# Stepwise substitutions in a minibinder against ClpS

The target was the bacterial ATP-dependent Clp protease adapter protein ClpS.

Target sequence: MSAMNEQDPRHQEGVAVKERPETRKPPMYQVIMHNDDYTPMEFVVGVLQVVFNKSVPVAHEIMLSVHKGGRGMCGVFPHEVAVAKMNKVHKMARANQFPLRCSVEAT

Starting binder sequence: QRRRFRSREEIIRYVIRRFRRYLEFLPRLVEQFLEDPDDDGDIEELIEKFELTEEDLREMVSLILSDIPGVDVDDYDIDEIIRRALQ

The predicted pose of the binder on its target:
């Protein structure tokens, strides 16, 4: 009968398993606002204030990034929140007959 | 096409018109958001943002002025523009 010398698991706790340095974090997504030629700058600032809780100066800076750079980052959220905010922007824009668009992008 | 202005007064009237449009958009957007809020935590912050400060109004007028090619914002009395827009 092989009464095997089975090592105590506590004594073998040191068997190295290389851990990846990062634990699981909830994935975060950016909401990106895109430029168009029809949505007034004043509307964009308003949307940034209402949907993304930006102060007027910060909303202004984001709007300039959209107008001059073609895109602006509105905020970083978990996926479901990012999608809800994107959809809210679209709903508000279409209700005012503007073609303003956002997208959701990883990190 | 760039808009061309023939006088300082034409610039001021244009700025007033755009500033009034902002003042019309904001309450409409607040109402639309309140009908379908994203997250319960945003409502109290939204109420505060609905109450624009004098600094907010100045920032918006300054933004509109700076969007006009060749305009130096410092050449304009922003508080007078706001007063005319709100009368």
């Amino acid at each position: 009968m092989s009464a095997m010398n089975e090592q105590d698991p506590r004594h073998q706790e040191g068997v190295a398993v290389k851990e990846r340095p990062e634990t699981r974090k909830p994935p975060m997504y950016q909401v990106i606002m895109h430029n168009d030629d029809y949505t007034p700058m004043e509307f964009v600032v308003g949307v940034l204030q209402v949907v993304f809780n930006k102060s007027v100066p910060v909303a202004h800076e984001i709007m300039l990034s959209v107008h001059k750079g073609g895109r602006g980052m509105c905020g970083v959220f978990p996926h479901e929140v990012a999608v809800a905010k994107m959809n809210k922007v679209h709903k508000m824009a279409r209700a005012n007959q503007f073609p303003l668009r956002c997208s959701v992008e990883a990190t | 096409q760039r808009r061309r202005f023939r006088s300082r007064e034409e610039i001021i009237r244009y700025v007033i018109r755009r500033f009034r449009r902002y003042l019309e958009f904001l309450p409409r957007l607040v109402e639309q958001f309140l009908e379908d809020p994203d997250d319960d935590g945003d409502i109290e912050e939204l109420i505060e943002k609905f109450e624009l400060t004098e600094e907010d109004l100045r920032e918006m007028v300054s933004l509109i002025l700076s969007d006009i090619p060749g305009v130096d914002v410092d050449d304009y009395d922003i508080d007078e523009i706001i007063r005319r827009a709100l009368q």

All structures and effects on binding were computed rather than measured.

## Step 1. Leu46Asn

Substituting Leu46Asn in the binder's second helix greatly reduced predicted binding. Leucine had rested against target Val50, whereas the variant could not be placed reliably on ClpS. A polar amide may have suited this hydrophobic site poorly or weakened the binder's own core. The starting design remained the baseline.

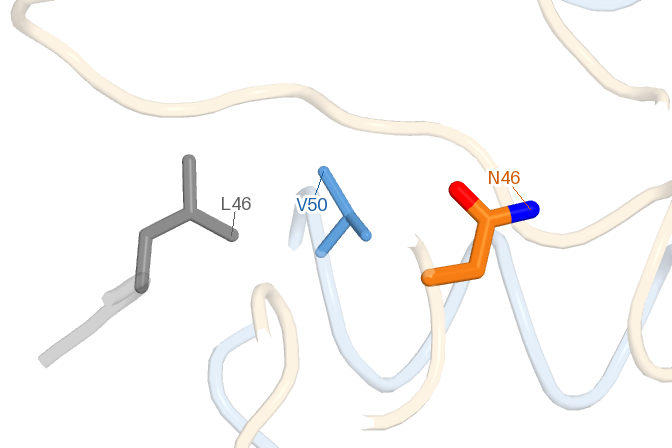
Leu46Asn near target Val50, overlaid on the baseline pose, with the old side chain gray, the new one orange and target residues blue. The close-ups each come from a single predicted structure, whose polar contacts are dashed; the text counts only contacts that most of the models share.

## Step 2. Tyr22Phe

Tyr22Phe, in the first helix, had a negative predicted effect and was discarded. Tyrosine had contacted target Glu42, Val45 and Gln49, hydrogen-bonding to the last. Phenylalanine stayed against Glu42 and Val45 but lost Gln49, suggesting that the ring needed a polar group. Elsewhere, binder Phe33 gained a backbone hydrogen bond to target Lys88, and binder Asp38 lost its salt bridge to target Lys85.

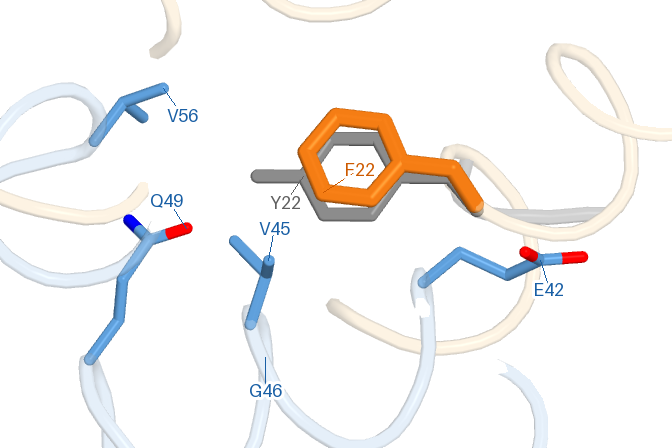
Tyr22Phe with target Glu42, Val45, Gly46, Gln49 and Val56.

## Step 3. Gln32Phe

Predicted binding was sharply reduced by Gln32Phe, and the baseline stood. This first-helix glutamine had hydrogen-bonded to target Asn96. The variant gave no dependable model of the complex, possibly because a rigid ring could not fit where the flexible amide had been.

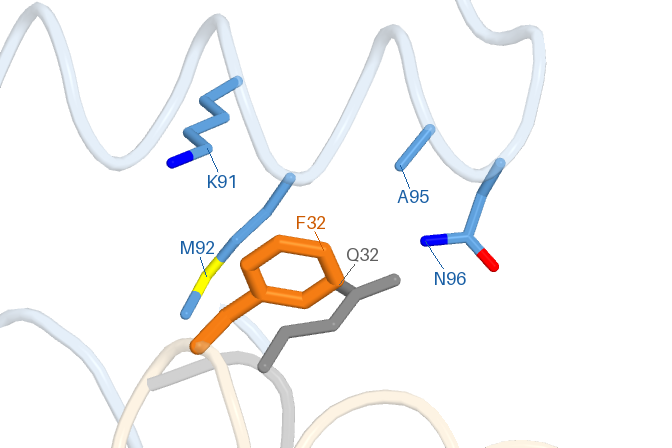
Gln32Phe overlaid on the baseline pose, with target Lys91, Met92, Ala95 and Asn96.

## Step 4. Leu29Ala

The predicted effect of Leu29Ala was strongly negative, and it was dropped. From the first helix, leucine had reached into a patch formed by target Phe43, Gly46, Val47 and Met92. With alanine, the binding mode became uncertain. A methyl group was probably too small to fill this hydrophobic site.

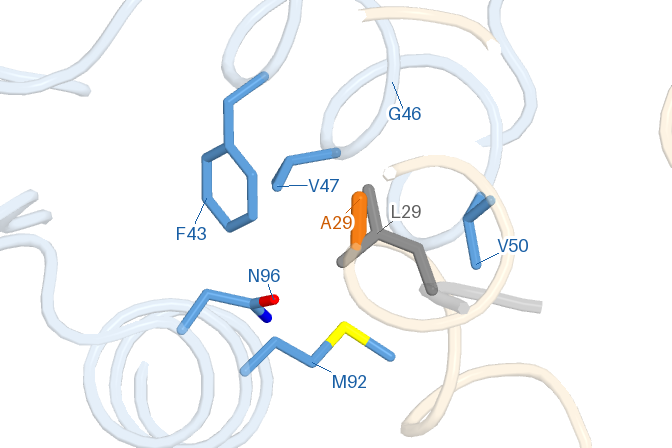
Leu29Ala overlaid on the baseline pose, with target Phe43, Gly46, Val47, Val50, Met92 and Asn96.

## Step 5. Arg28Tyr

Arg28Tyr, also in the first helix, greatly reduced predicted binding and was not retained. Arginine had only grazed target Asn96, yet the variant had no well-defined placement. So light a contact did not explain the result, although the site may have required a flexible or charged side chain.

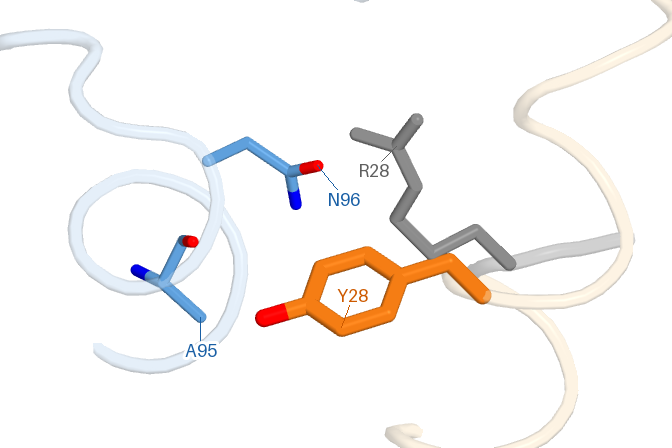
Arg28Tyr overlaid on the baseline pose, with target Ala95 and Asn96.

## Step 6. Leu63Tyr

Leu63Tyr, in the third helix, improved predicted binding and entered the baseline. Leucine had contacted only target His60, while tyrosine also reached Val56 and Pro57. The broad ring probably covered this surface more fully, as aromatics often do beside proline and histidine. Binder Asp67 also gained a hydrogen bond to target His60, while binder Leu46 lost contact with target Val50.

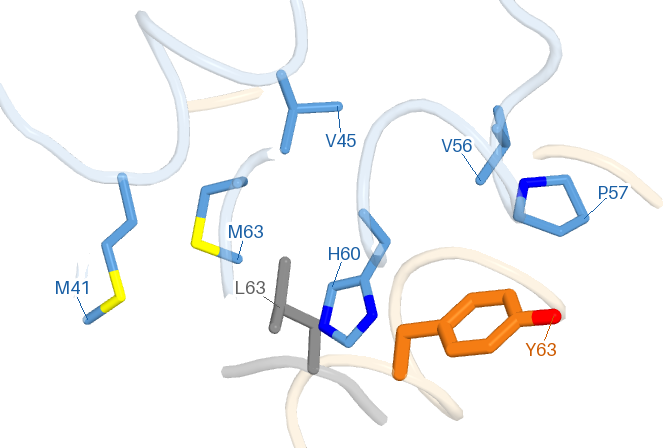
Leu63Tyr with target Met41, Val45, Val56, Pro57, His60 and Met63.

## Step 7. Phe33Met

The predicted effect of Phe33Met, in the first helix, was positive, and it was carried forward with Tyr63. Methionine preserved the contacts of phenylalanine with target Val50 and Lys88 and added Val51 and Met92. Its flexible, unbranched chain apparently followed this largely hydrophobic surface better than a flat ring.

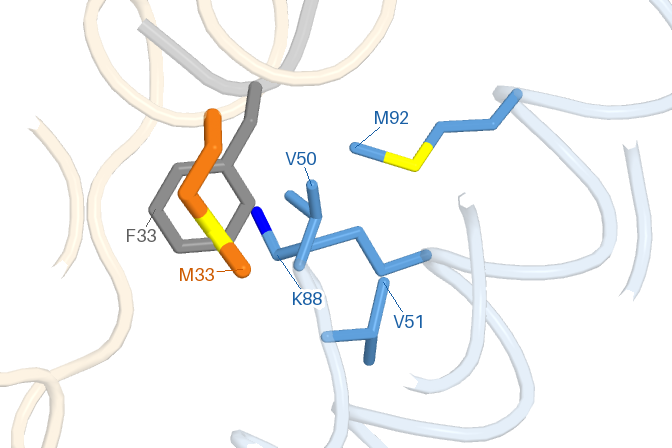
Phe33Met with target Val50, Val51, Lys88 and Met92.

## Step 8. Arg18Tyr

With Arg18Tyr in the first helix, predicted binding was reduced, so arginine was kept. Tyrosine contacted target Met41 and Glu42 but gave up arginine's salt bridge to Glu42. Binder Tyr22 shifted its packing from target Glu42 to Gln49, binder Met33 lost target Val51, and binder Asp67 exchanged its hydrogen bond to target His60 for contact with Leu64. The bulky ring may have unsettled the wider interface, but no single change could be held responsible.

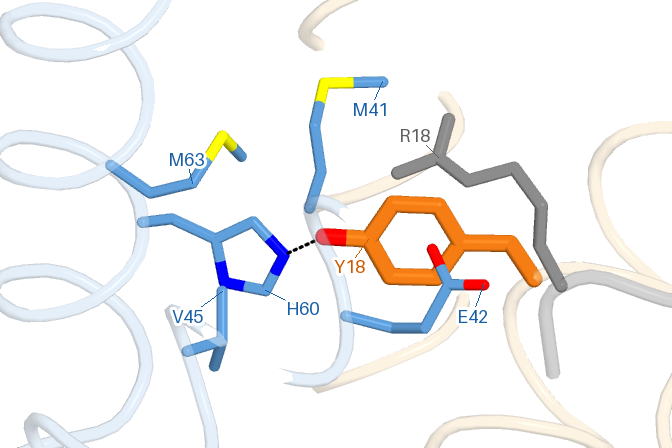
Arg18Tyr with target Met41, Glu42, Val45, His60 and Met63.

## Step 9. Phe50Asn

Predicted binding was improved by Phe50Asn, in the second helix, which joined Tyr63 and Met33 in the baseline. Phenylalanine had made no persistent target contact, and asparagine only brushed target Gln49 and Val50. However, binder Tyr22 and Leu26 gained packing against target Gln49, as did binder Asp56 against target Val56. Binder Lys49 lost a hydrogen bond to target Asn53, and binder Asp67 lost packing against target His60. The benefit was probably indirect, with the smaller residue letting its neighbors settle against ClpS.

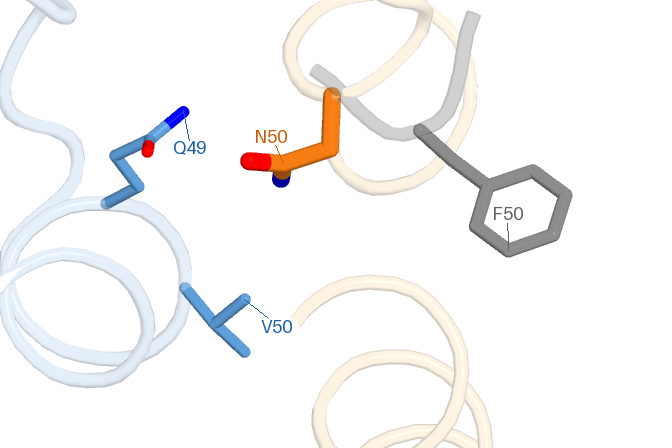
Phe50Asn with target Gln49 and Val50, the previous binder overlaid on the new pose.

## Step 10. Met60Thr

Met60Thr, in the third helix, left predicted binding essentially unchanged and was not adopted. Methionine had lightly touched target Val45 and Val56, and threonine made similarly faint contact with Val56 and His60. Binder Asp67 lost its hydrogen bond to target His60, suggesting that neither that bond nor the methionine was critical.

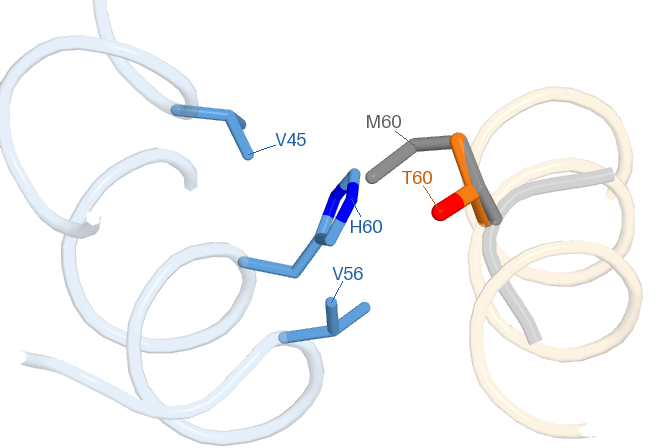
Met60Thr with target Val45, Val56 and His60.

## Step 11. Lys49Gln

The predicted effect of Lys49Gln, in the second helix, was neutral, and lysine stayed. It had lain against target Asn53 and hydrogen-bonded to its backbone, whereas glutamine scarcely reached that residue. Binder Asn50 gained packing against target Val50, while binder Arg18, Gln32 and Met33 lost packing against target Glu42, Met92 and Val51, respectively. The link to this target loop appeared dispensable.

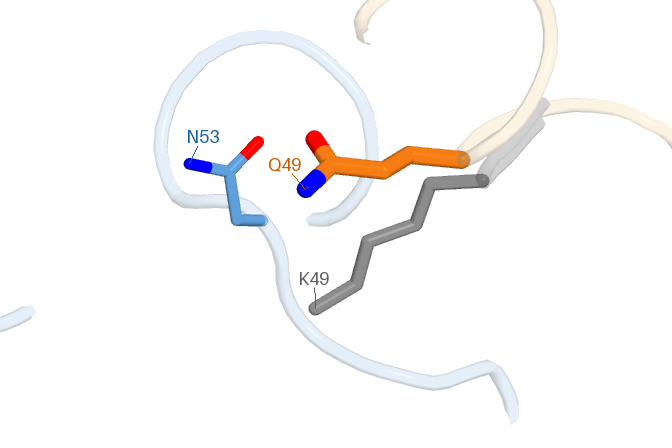
Lys49Gln with target Asn53.

## Step 12. Glu9Asp

Predicted binding was effectively unchanged by Glu9Asp, and the baseline was kept. Neither residue at this first-helix position engaged ClpS steadily, consistent with little effect from shortening the side chain while preserving its charge.

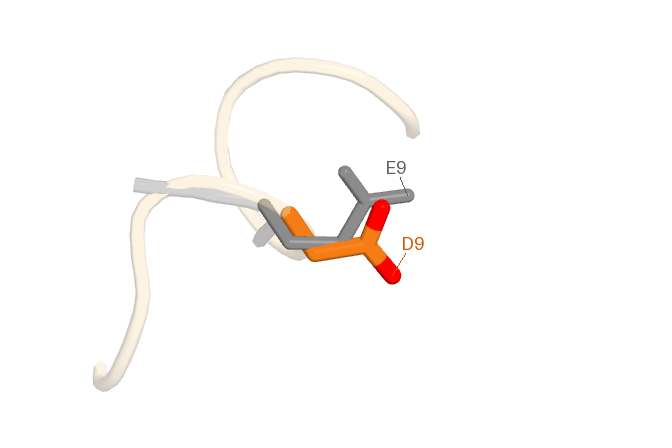
Glu9Asp, with no target residue near enough to be drawn.

## Step 13. Tyr22Trp

Tyr22Trp had a neutral predicted effect and was not carried forward. Tyrosine had lain against target Glu42 and Gln49, while tryptophan lay against Glu42, Val45 and Val56, and binder Asp56 lost contact with target Val56. Both aromatics hydrogen-bonded to target Gln49. Together with step 2, this suggested that a hydrogen-bond donor mattered more here than ring size.

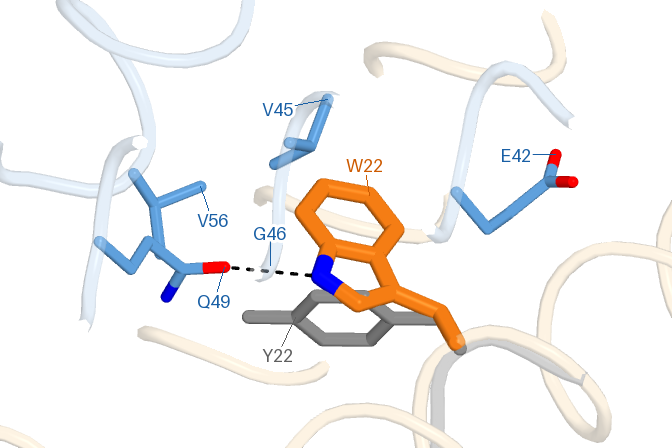
Tyr22Trp with target Glu42, Val45, Gly46, Gln49 and Val56.

## Step 14. Arg18Asn

After Arg18Asn, predicted binding was about the same, and the baseline stood. Asparagine still contacted target Glu42 but formed no salt bridge, and binder Gln32 lost its hydrogen bond to target Asn96. The salt bridge therefore seemed nonessential, making tyrosine's shape the likelier problem in step 8.

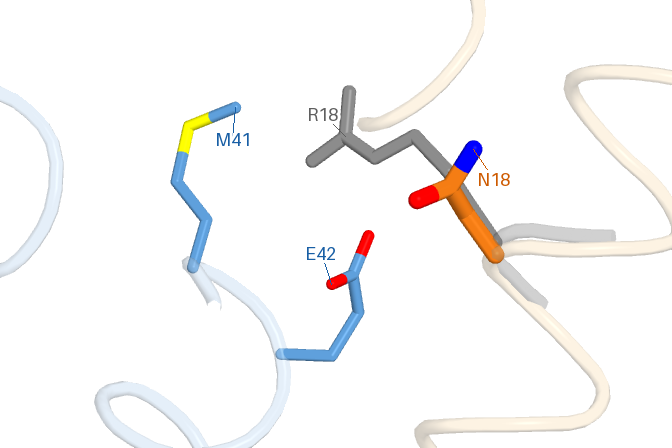
Arg18Asn with target Met41 and Glu42.

## Step 15. Asp36Glu

Asp36Glu, in the loop after the first helix, left predicted binding largely unchanged and was not retained. Aspartate had formed salt bridges with target Lys88 and Lys91. Glutamate kept the bridge to Lys91 and the backbone hydrogen bond to Lys88, trading the other bridge for packing against Lys91. Either acid appeared to suit this basic patch.

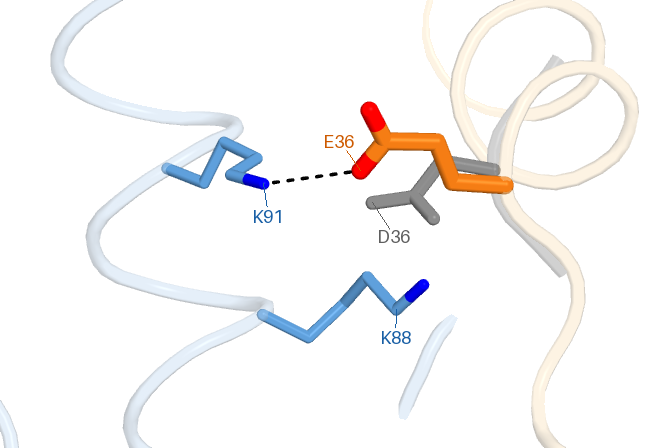
Asp36Glu with target Lys88 and Lys91.

## Step 16. Gln32His

Gln32His had a strongly negative predicted effect and was discarded. Glutamine had rested against target Met92 and hydrogen-bonded to Asn96, whereas the variant's position on ClpS could not be established. Histidine can form hydrogen bonds, and the bond to Asn96 had been lost without penalty in step 14. As with phenylalanine, a poorly fitting ring was thus the more plausible cause.

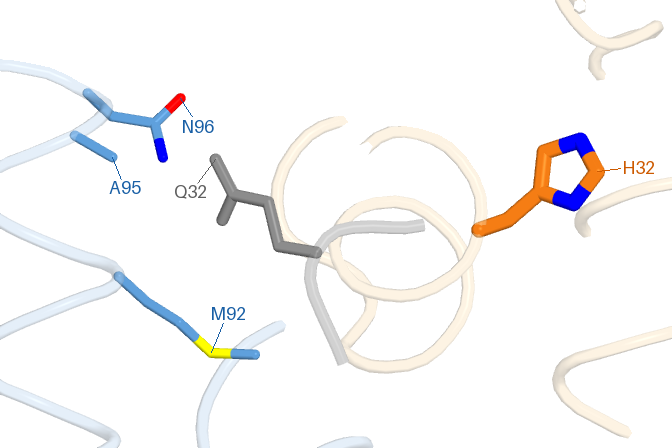
Gln32His overlaid on the baseline pose, with target Met92, Ala95 and Asn96.

## Final design and target preferences

The best design combined Phe33Met, Phe50Asn and Leu63Tyr. Its predicted binding was greatly improved over the start, and its interface was modelled with confidence.

Final binder sequence: QRRRFRSREEIIRYVIRRFRRYLEFLPRLVEQMLEDPDDDGDIEELIEKNELTEEDLREMVSYILSDIPGVDVDDYDIDEIIRRALQ

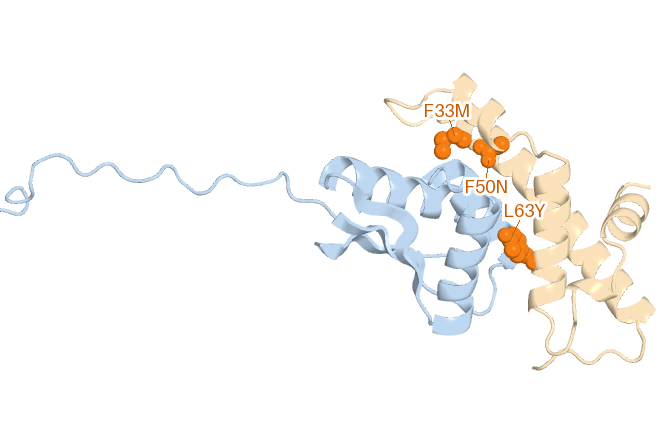
The final complex, with ClpS pale blue, the binder pale orange and side chains differing from the start as orange spheres.

The predictions favored a hydrophobic center on the binder's first helix, with Leu29 against target Phe43, Val47 and Met92, and flexible Met33 against target Val50, Val51 and Met92. Binder Phe25 contacted target Pro40, Phe43 and Phe98 but was never varied. Around this center, they favored a hydrogen-bonding aromatic at binder position 22 for target Gln49, glutamine at 32 and arginine at 28 beside target Asn96, and tyrosine at 63 over target Val56, Pro57 and His60. Asparagine was preferred to phenylalanine at binder position 50, and either acid served at 36, facing the target's lysines.

The substitutions tested at binder positions 9, 49 and 60 made little difference. The predictions argued against aromatic rings at binder positions 18, 28 and 32, a ring without a donor at 22, truncation of Leu29, and a polar replacement for Leu46.